Q: What surface of the target does the binder cover?

A: A patch of helices, strands and loops on YybR, a putative bacterial HTH-type transcriptional regulator. The complexes are modelled, and every binding outcome is computed from them rather than measured.

Q: Here is the target: MNKDNYCPLNYTMNLIGTKWKPLILFHLLDGPLRSGLLQKKITGISNKMFTQTVRELEKDGLISRKVFAVVPPKVEYKLSLRGISLEGVLRSMDEWGLQDNQTEKKVH

The starting antibody Fv is: VH: QITLKESGPTLVKPTQTLTLTCTFSGFPRYTDSMRISWIRQPPGKALEWLASIIGDDEKRYNPSLKSRLTVTKDTSKNQVVLTMTNMDPVDTATYYCARVKFNGARYWGQGTLVTVSS VL: DIQMTQSPSSLSTSVGDRVTITCRASQDISDYLAWYQQKPGKAPKLLIYDASNLASGVASRFSGSGSGTDFTFTISSLQPEDVATYFCQQLWDDPLTFGQGTKLEIK

Predicted starting complex, target first:
């Protein structure tokens, strides 16, 4: 992308612009989580979509994946430094949603 | 904002069971992902990780102490409880609860000194 | 268990000096390393997580580097308030072991 003609929001949406990516990243803000527990926190995500989404986030360097050397194998995800840099963005999205949902309930 | 406070007895006799409570306030909306660790420090010595609880479901214990440790969470009271059986004078230490953020113990309680003596 | 060997065990130096403390893991722990500061009678304070990430609110004179087995913690210019004991901790595998600590004093 050429610096002179680039849209920073479009860049951001290309990295995290699905329903599932910000949700997964948000729930990792408190530290590493086992894959099963992380998936459980995302209401409505299918196993296939979860697996695809974490794979994409890992490919983009937003999360890292750890396989425990135990039997049976366990998988854990944590935010990378790049993923951590999104904390402010993710918390702002959450805060806006909380406030807007409360306003909508009062109107309706 | 999160704060943590350890409570429980400060003096126990050898062979007794220690029960410590970590009470957290400034309760975050997403406590089912919250990771709480119990860590102790004998006077003048290194820190030792005892146990962690992640959300309501995942518990991890220091293998050298696993037979003596139980960690539980009571979300209705914003508490995590550590139980350690068969206390011995070598278990005299300051006991901390701490909350993990990212990959480090970011928030610590003030600690409570537990002395084990006859 | 992963052993964390921290050196030196104690260090005495002057205000303004560069301080370097090392931590070596007995096996590869990637970047799963934290550094803590502890003052007498106080709980530890997280300074560095994931080997090199400065925790929120921590002064920029503190830094960390390394991955795998060899890790370094640096204070670029020692201040009087930095007198404390410093610990590393690996978070790669249970038990989540700490180094023995480095006691830092001012001459």
């Amino acid at each position: 992308m050429n610096k002179d003609n680039y849209c920073p929001l479009n860049y951001t949406m290309n990295l995290i612009g699905t329903k599932w990516k910000p949700l997964i990243l948000f729930h990792l803000l408190d530290g590493p989580l086992r894959s099963g527990l992380l998936q459980k926190k995302i209401t409505g995500i299918s196993n296939k979509m979860f697996t695809q989404t974490v794979r994409e986030l890992e490919k983009d360097g937003l999360i890292s994946r750890k396989v425990f050397a135990v039997v049976p194998p366990k998988v854990e995800y944590k935010l990378s430094l790049r993923g951590i840099s999104l904390e402010g963005v993710l918390r702002s999205m959450d805060e806006w949603g909380l406030q807007d949902n409360q306003t909508e309930k009062k109107v309706h | 904002q999160i704060t943590l406070k350890e409570s429980g007895p400060t003096l126990v006799k050898p062979t007794q069971t220690l029960t410590l409570t970590c009470t957290f306030s400034g309760f975050p909306r997403y406590t089912d992902s919250m990771r709480i660790s119990w860590i102790r420090q004998p006077p003048g010595k290194a820190l030792e990780w005892l146990a962690s609880i992640i959300g309501d479901d995942e518990k991890r214990y220091n293998p050298s102490l696993k037979s003596r440790l139980t960690v539980t969470k009571d979300t209705s009271k914003n508490q995590v409880v550590l139980t350690m059986t068969n206390m011995d004078p070598v278990d005299t230490a300051t006991y901390y609860c701490a909350r993990v953020k990212f990959n480090g113990a970011r928030y610590w309680g003030q600690g409570t000194l537990v002395t084990v003596s006859s | 268990d992963i052993q964390m060997t921290q050196s030196p065990s104690s260090l005495s130096t002057s205000v303004g000096d560069r301080v370097t403390i090392t931590c070596r893991a007995s096996q590869d722990i990637s970047d799963y390393l934290a550094w803590y500061q502890q003052k007498p009678g106080k709980a530890p304070k997280l300074l560095i997580y994931d080997a090199s990430n400065l925790a929120s609110g921590v002064a920029s004179r503190f830094s960390g580097s390394g991955s795998g087995t060899d890790f370094t913690f640096t204070i670029s210019s020692l201040q009087p308030e930095d007198v404390a004991t410093y610990f590393c901790q690996q978070l790669w595998d249970d038990p989540l072991t700490f180094g023995q600590g480095t006691k830092l004093e001012i001459k």

How are residues named?

A: Binder residues carry HC for the heavy chain or LC for the light chain, numbered sequentially along each. Unlabelled residues belong to the target.

Q: In the first step, would HC F to W at position 102, with HC Y to W at position 30, strengthen the grip?

A: No, the predicted grip weakens. HC W30 loses the tyrosine's packing against F26. HC W102 keeps I84 and hydrogen bonds to E87, but gives up L79 and both the packing and backbone bond with L29. The larger rings may fit poorly. The starting design remains the current lead.

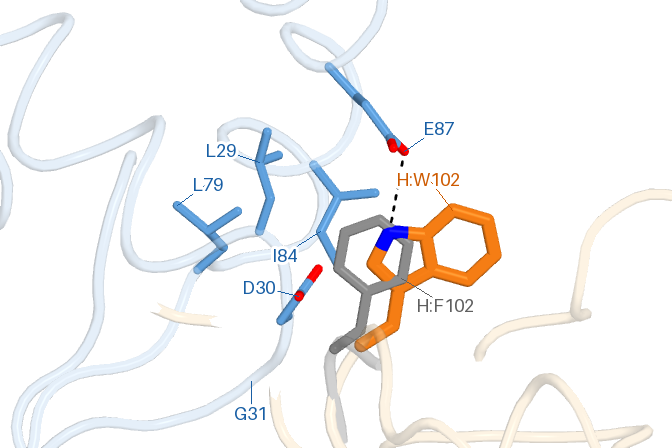
HC F to W at position 102 near L29, L79, I84 and E87, with the old side chain gray, the new orange and target residues blue. Only one of the repeated predictions is pictured each time, with dashes for its possible hydrogen bonds; the text counts only contacts that most of the models share.

Q: Is HC F to Y at position 102, with LC D to N at position 31, likely to strengthen binding?

A: Yes, that is the prediction, and both mutations enter the current lead. HC Y102 lies against L29 and I84 and adds a hydrogen bond to E87, as its hydroxyl allows, though L79 and the L29 backbone bond are lost. LC N31 trades a salt bridge to K78 for a hydrogen bond. Either mutation could be responsible.

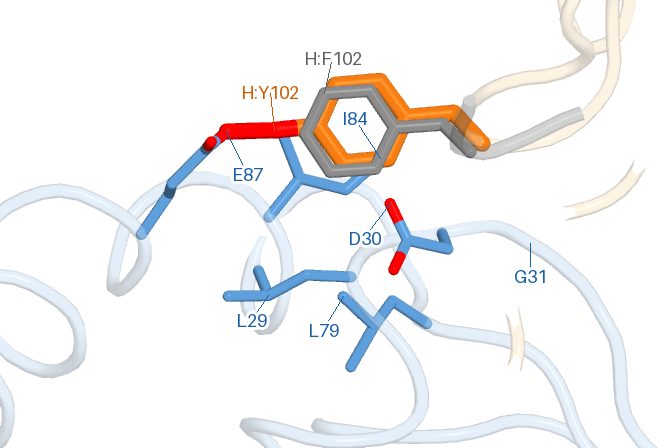
HC F to Y at position 102, with L29, I84 and E87.

Q: What do HC M to D at position 34 and HC R to Y at position 35 do to affinity?

A: They reduce predicted affinity. HC R35 hydrogen bonds to the P32 backbone, whereas tyrosine only grazes D30 and P32. HC D34 loses methionine's faint contact with D30, perhaps because two acids repel.

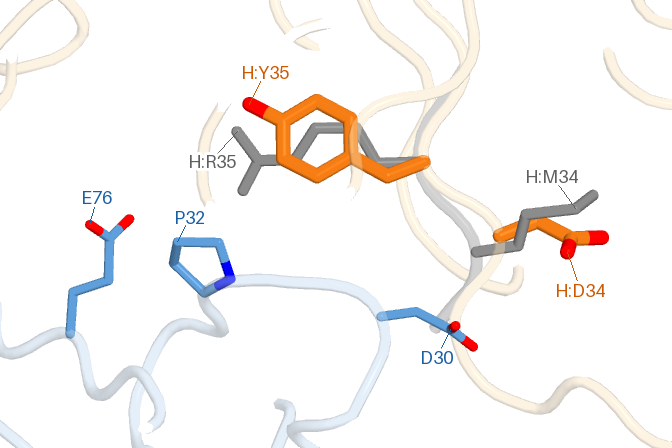
HC M to D at position 34 and R to Y at position 35, with D30 and P32.

Q: Does HC R to H at position 99, with LC Y to R at position 49, lose or gain affinity?

A: It loses affinity in the model. The shorter, mostly neutral histidine cannot maintain the salt bridge to D30, and LC R49 loses the ring's hydrophobic contact with I84. New packing between HC Y102 and E87 apparently cannot compensate.

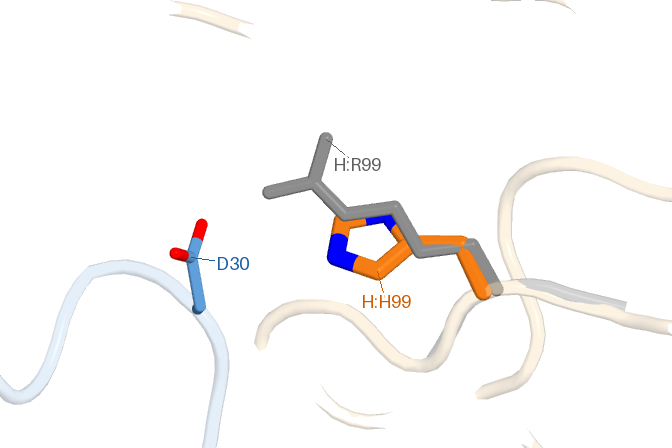
HC R to H at position 99, with D30.

Q: Evaluate HC R to G at position 29 with LC D to Y at position 93.

A: Predicted affinity decreases. Glycine has no side chain to keep the salt bridge to D94. That loss may outweigh LC Y93 settling against F68 and HC D32 pairing with K41.

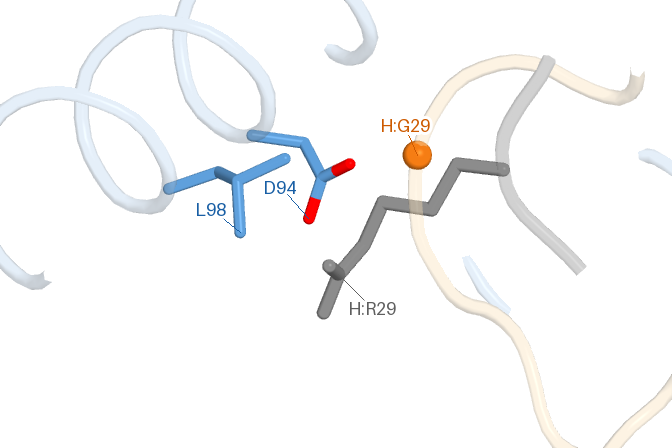
HC R to G at position 29, with D94 and L98.

Q: Does HC P to R at position 28 do anything to binding?

A: Yes, it strengthens predicted binding and joins the current lead. Proline makes no lasting contact, while arginine forms a salt bridge with E95. The benefit could come from that pairing or from freeing the loop of proline's rigidity.

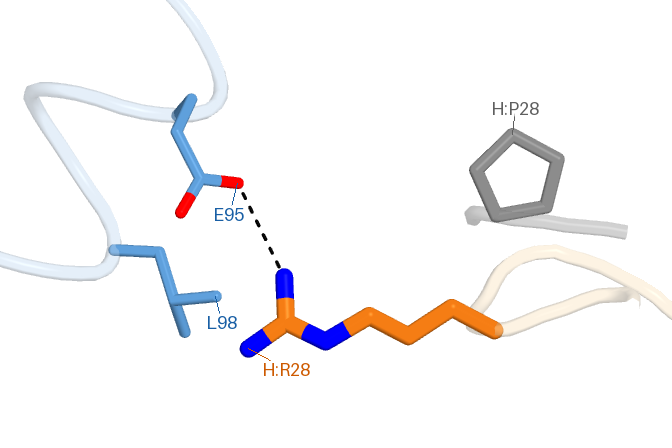
HC P to R at position 28, with E95 and L98.

Q: Would HC N to H at position 103, with HC A to Y at position 105, tighten the grip?

A: No, the modelled grip weakens. HC H103 keeps P32, adds packing against K78 and hydrogen bonds to the L79 backbone. HC position 105 has no stable target contact before or after. The contacts do not explain the loss.

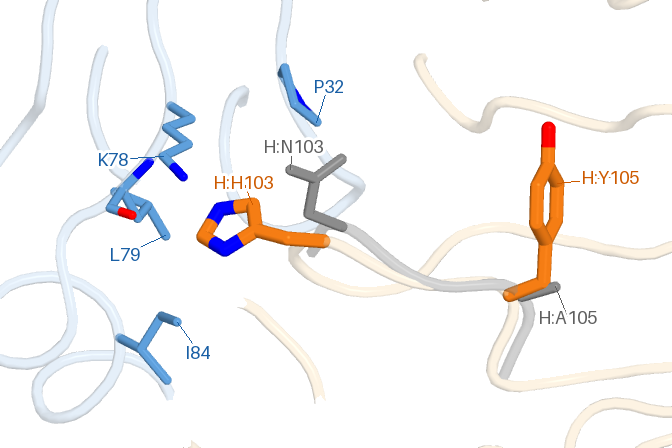
HC N to H at position 103 and A to Y at position 105, with P32, K78 and L79.

Q: Is HC V to I at position 100, with LC D to N at position 50, likely to strengthen binding?

A: No, it is predicted to weaken it greatly. HC position 100 only brushes D30 either way, but neutral LC N50 loses the salt bridge to K78. LC Y32 also leaves K66, LC Y49 leaves I84 and HC R35 loses its P32 bond, despite new contacts elsewhere. The missing charge is the likelier cause.

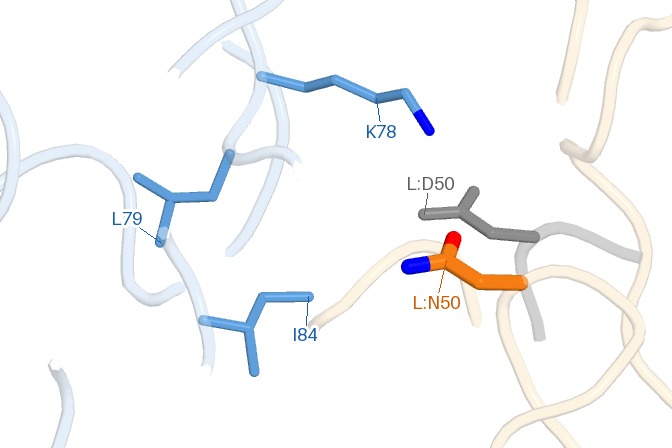
LC D to N at position 50, with K78 and I84.

Q: What do HC S to Q at position 33 and LC W to E at position 92 do to affinity?

A: They sharply reduce computed affinity. HC Q33 gains a hydrogen bond to H27, and LC E92 pairs with K78, abandoning tryptophan's hold on K66. The binder shifts, losing contacts with P32 and the bond from HC Y102 to E87. The new polar contacts seem to come at the wider interface's expense.

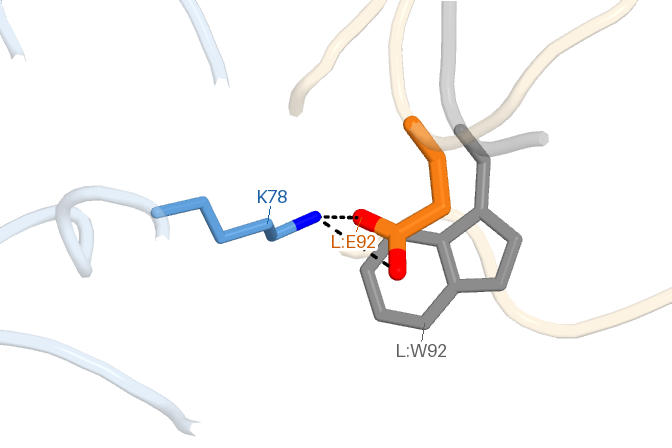
LC W to E at position 92 near K78, with the old binder overlaid on the new pose.

Q: Does HC Y to F at position 102, with LC N to D at position 31, lose or gain affinity?

A: It loses predicted affinity. This reversal restores the L29 backbone bond, L79 packing and K78 salt bridge, but removes the hydrogen bond to E87. The tyrosine and asparagine pair is again preferred, with their contributions unseparated.

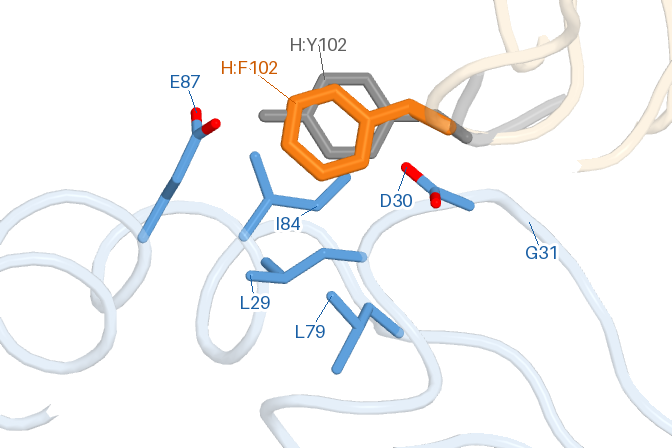
HC Y to F at position 102, with L29, L79 and E87.

Q: Evaluate HC N to H at position 103 alone.

A: Predicted affinity decreases steeply. Histidine keeps P32 and adds K78, so the contacts offer no clear reason. The loss is milder when HC Y105 accompanies it, suggesting that this tyrosine helps indirectly.

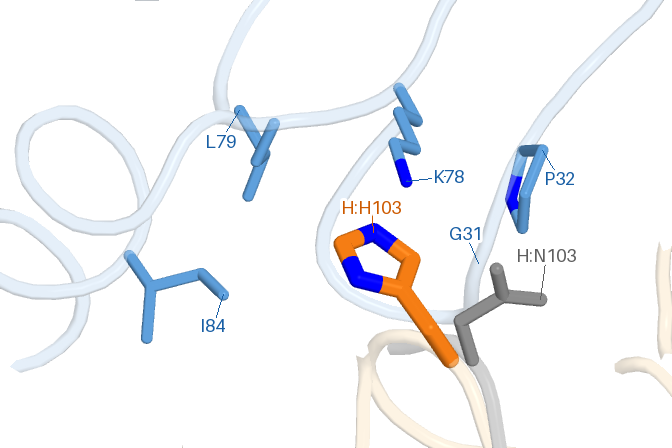
HC N to H at position 103, with P32 and K78.

Q: Does HC R to Y at position 29 affect binding at all?

A: Yes, it weakens modelled binding. Salt bridges to D94 and E95 and packing against L98 give way to a hydrogen bond with R91, and neighbouring HC Y30 loses F26 and D94. As the glycine variant also suggests, this acidic stretch of helix seems to prefer a long, positive side chain.

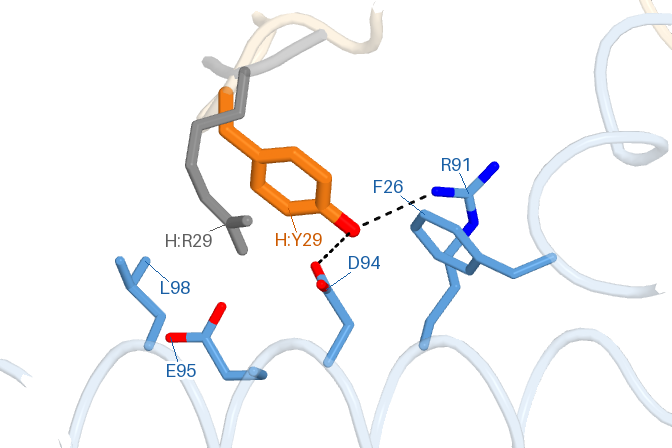
HC R to Y at position 29, with R91, D94, E95 and L98.

Q: Would HC R to K at position 35, with LC D to G at position 50, strengthen the grip?

A: No, the predicted grip is far weaker. In the current lead, HC R35 holds G31 and P32, and LC D50 pairs with K78. The variant cannot be placed reliably on the target, so its contacts are unknown, though glycine cannot supply that salt bridge.

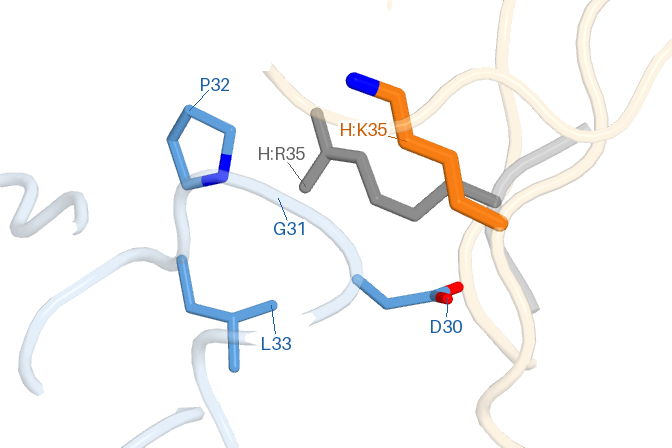
HC R to K at position 35, with G31 and P32.

Q: Is HC D to Q at position 56, with HC K to Q at position 101, likely to strengthen binding?

A: No, weaker binding is expected. Each neutral glutamine removes a salt bridge, from HC D56 to K41 and from HC K101 to E87. Relieving the lysine's closeness to positive R91 apparently does not repay those losses.

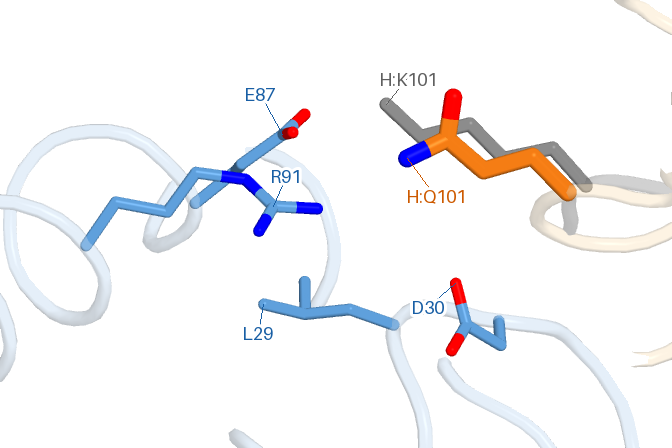
HC K to Q at position 101, with E87 and R91.

Q: What do LC Y to I at position 32 and LC D to P at position 93 do to affinity?

A: They greatly reduce predicted affinity. The ring of LC Y32 rests against K66 and K78, whereas isoleucine meets I84 in a shifted pose. HC K101 and HC Y102 both lose their bonds to E87. LC position 93 stays out of steady contact, but proline might reshape its loop.

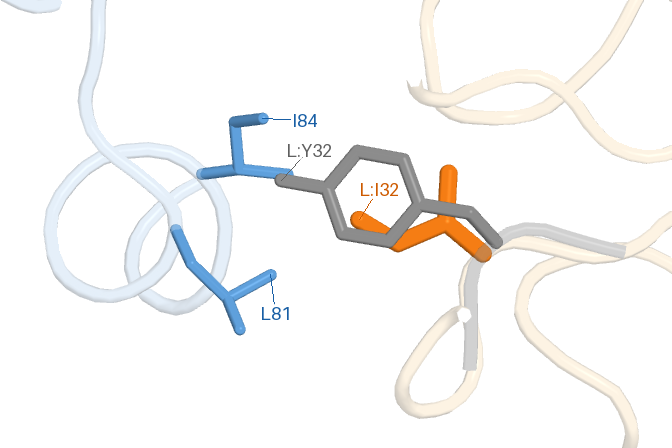
LC Y to I at position 32 near L81 and I84, with the old binder overlaid on the new pose.

Q: Does HC R to Y at position 28 lose or gain affinity?

A: Neither: the prediction is about the same, so arginine stays. Tyrosine replaces the E95 salt bridge with packing and a hydrogen bond to D30. Either these contacts are comparable, or the earlier gain comes mainly from removing proline.

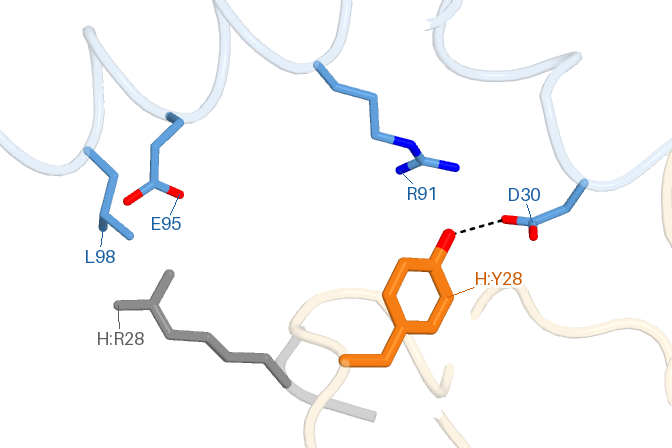
HC R to Y at position 28, with D30 and E95.

Q: Evaluate LC D to N at position 50 alone.

A: Computed affinity decreases sharply. The salt bridge to K78 dwindles to glancing contacts with K78 and I84. Asparagine is about the size of aspartate, so this step points to the negative charge as what matters.

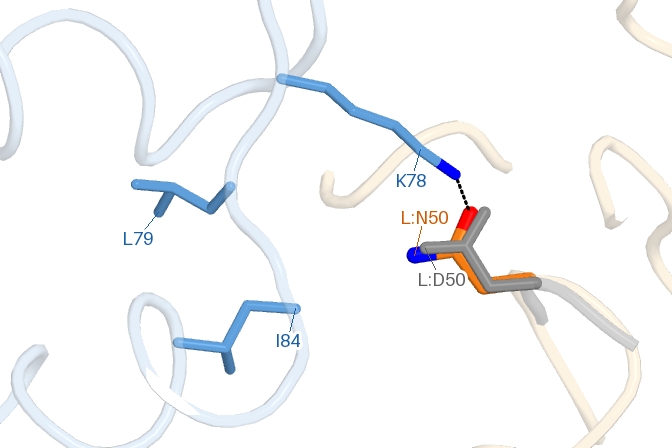
LC D to N at position 50, with K78, L79 and I84.

Q: Does HC R to Q at position 35, with HC A to Y at position 105, do anything to binding?

A: Yes, it strengthens predicted binding, and both mutations enter the current lead. Arginine hydrogen bonds to the backbone of P32, while glutamine's amide reaches those of both G31 and P32. HC S33 gains a bond to D30, and HC N103 meets K78. HC Y105 makes no persistent target contact, yet may share the credit.

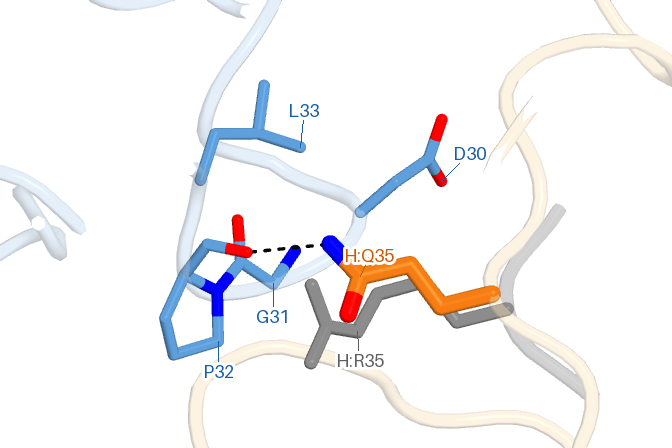
HC R to Q at position 35, with G31 and P32.

Q: Which design is best overall?

A: The one from that step: VH: QITLKESGPTLVKPTQTLTLTCTFSGFRRYTDSMQISWIRQPPGKALEWLASIIGDDEKRYNPSLKSRLTVTKDTSKNQVVLTMTNMDPVDTATYYCARVKYNGYRYWGQGTLVTVSS VL: DIQMTQSPSSLSTSVGDRVTITCRASQDISNYLAWYQQKPGKAPKLLIYDASNLASGVASRFSGSGSGTDFTFTISSLQPEDVATYFCQQLWDDPLTFGQGTKLEIK

It carries HC P to R at position 28, R to Q at position 35, F to Y at position 102 and A to Y at position 105, plus LC D to N at position 31. Its predicted binding is far better than the starting design's, and its interface is modelled with confidence.

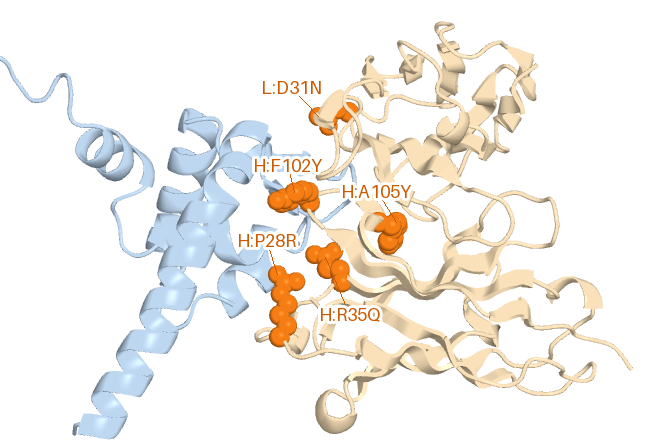
The final complex, with the target pale blue, the binder pale orange and changed side chains as orange spheres.

Q: What does this target want from a binder?

A: The predictions favor matched charges: an acid at LC position 50 for K78 above all, with HC R29 facing D94, HC R99 facing D30 and HC K101 facing E87. They favor aromatic rings alongside, with HC Y30 on F26, LC Y49 on I84, LC Y32 and LC W92 on K66, and HC Y102 against L79 and I84 while bonding to E87.

Neutral amides suit HC positions 35 and 103 and LC position 31. HC position 28 accepts arginine or tyrosine, and its E95 salt bridge does not persist in the final model.

The predictions argue against neutralizing the key charges, putting histidine at HC position 103, or enlarging HC positions 30 and 102 together to tryptophan. They also disfavor the variants that replace LC Y32 or LC W92, where new contacts come with a shifted pose.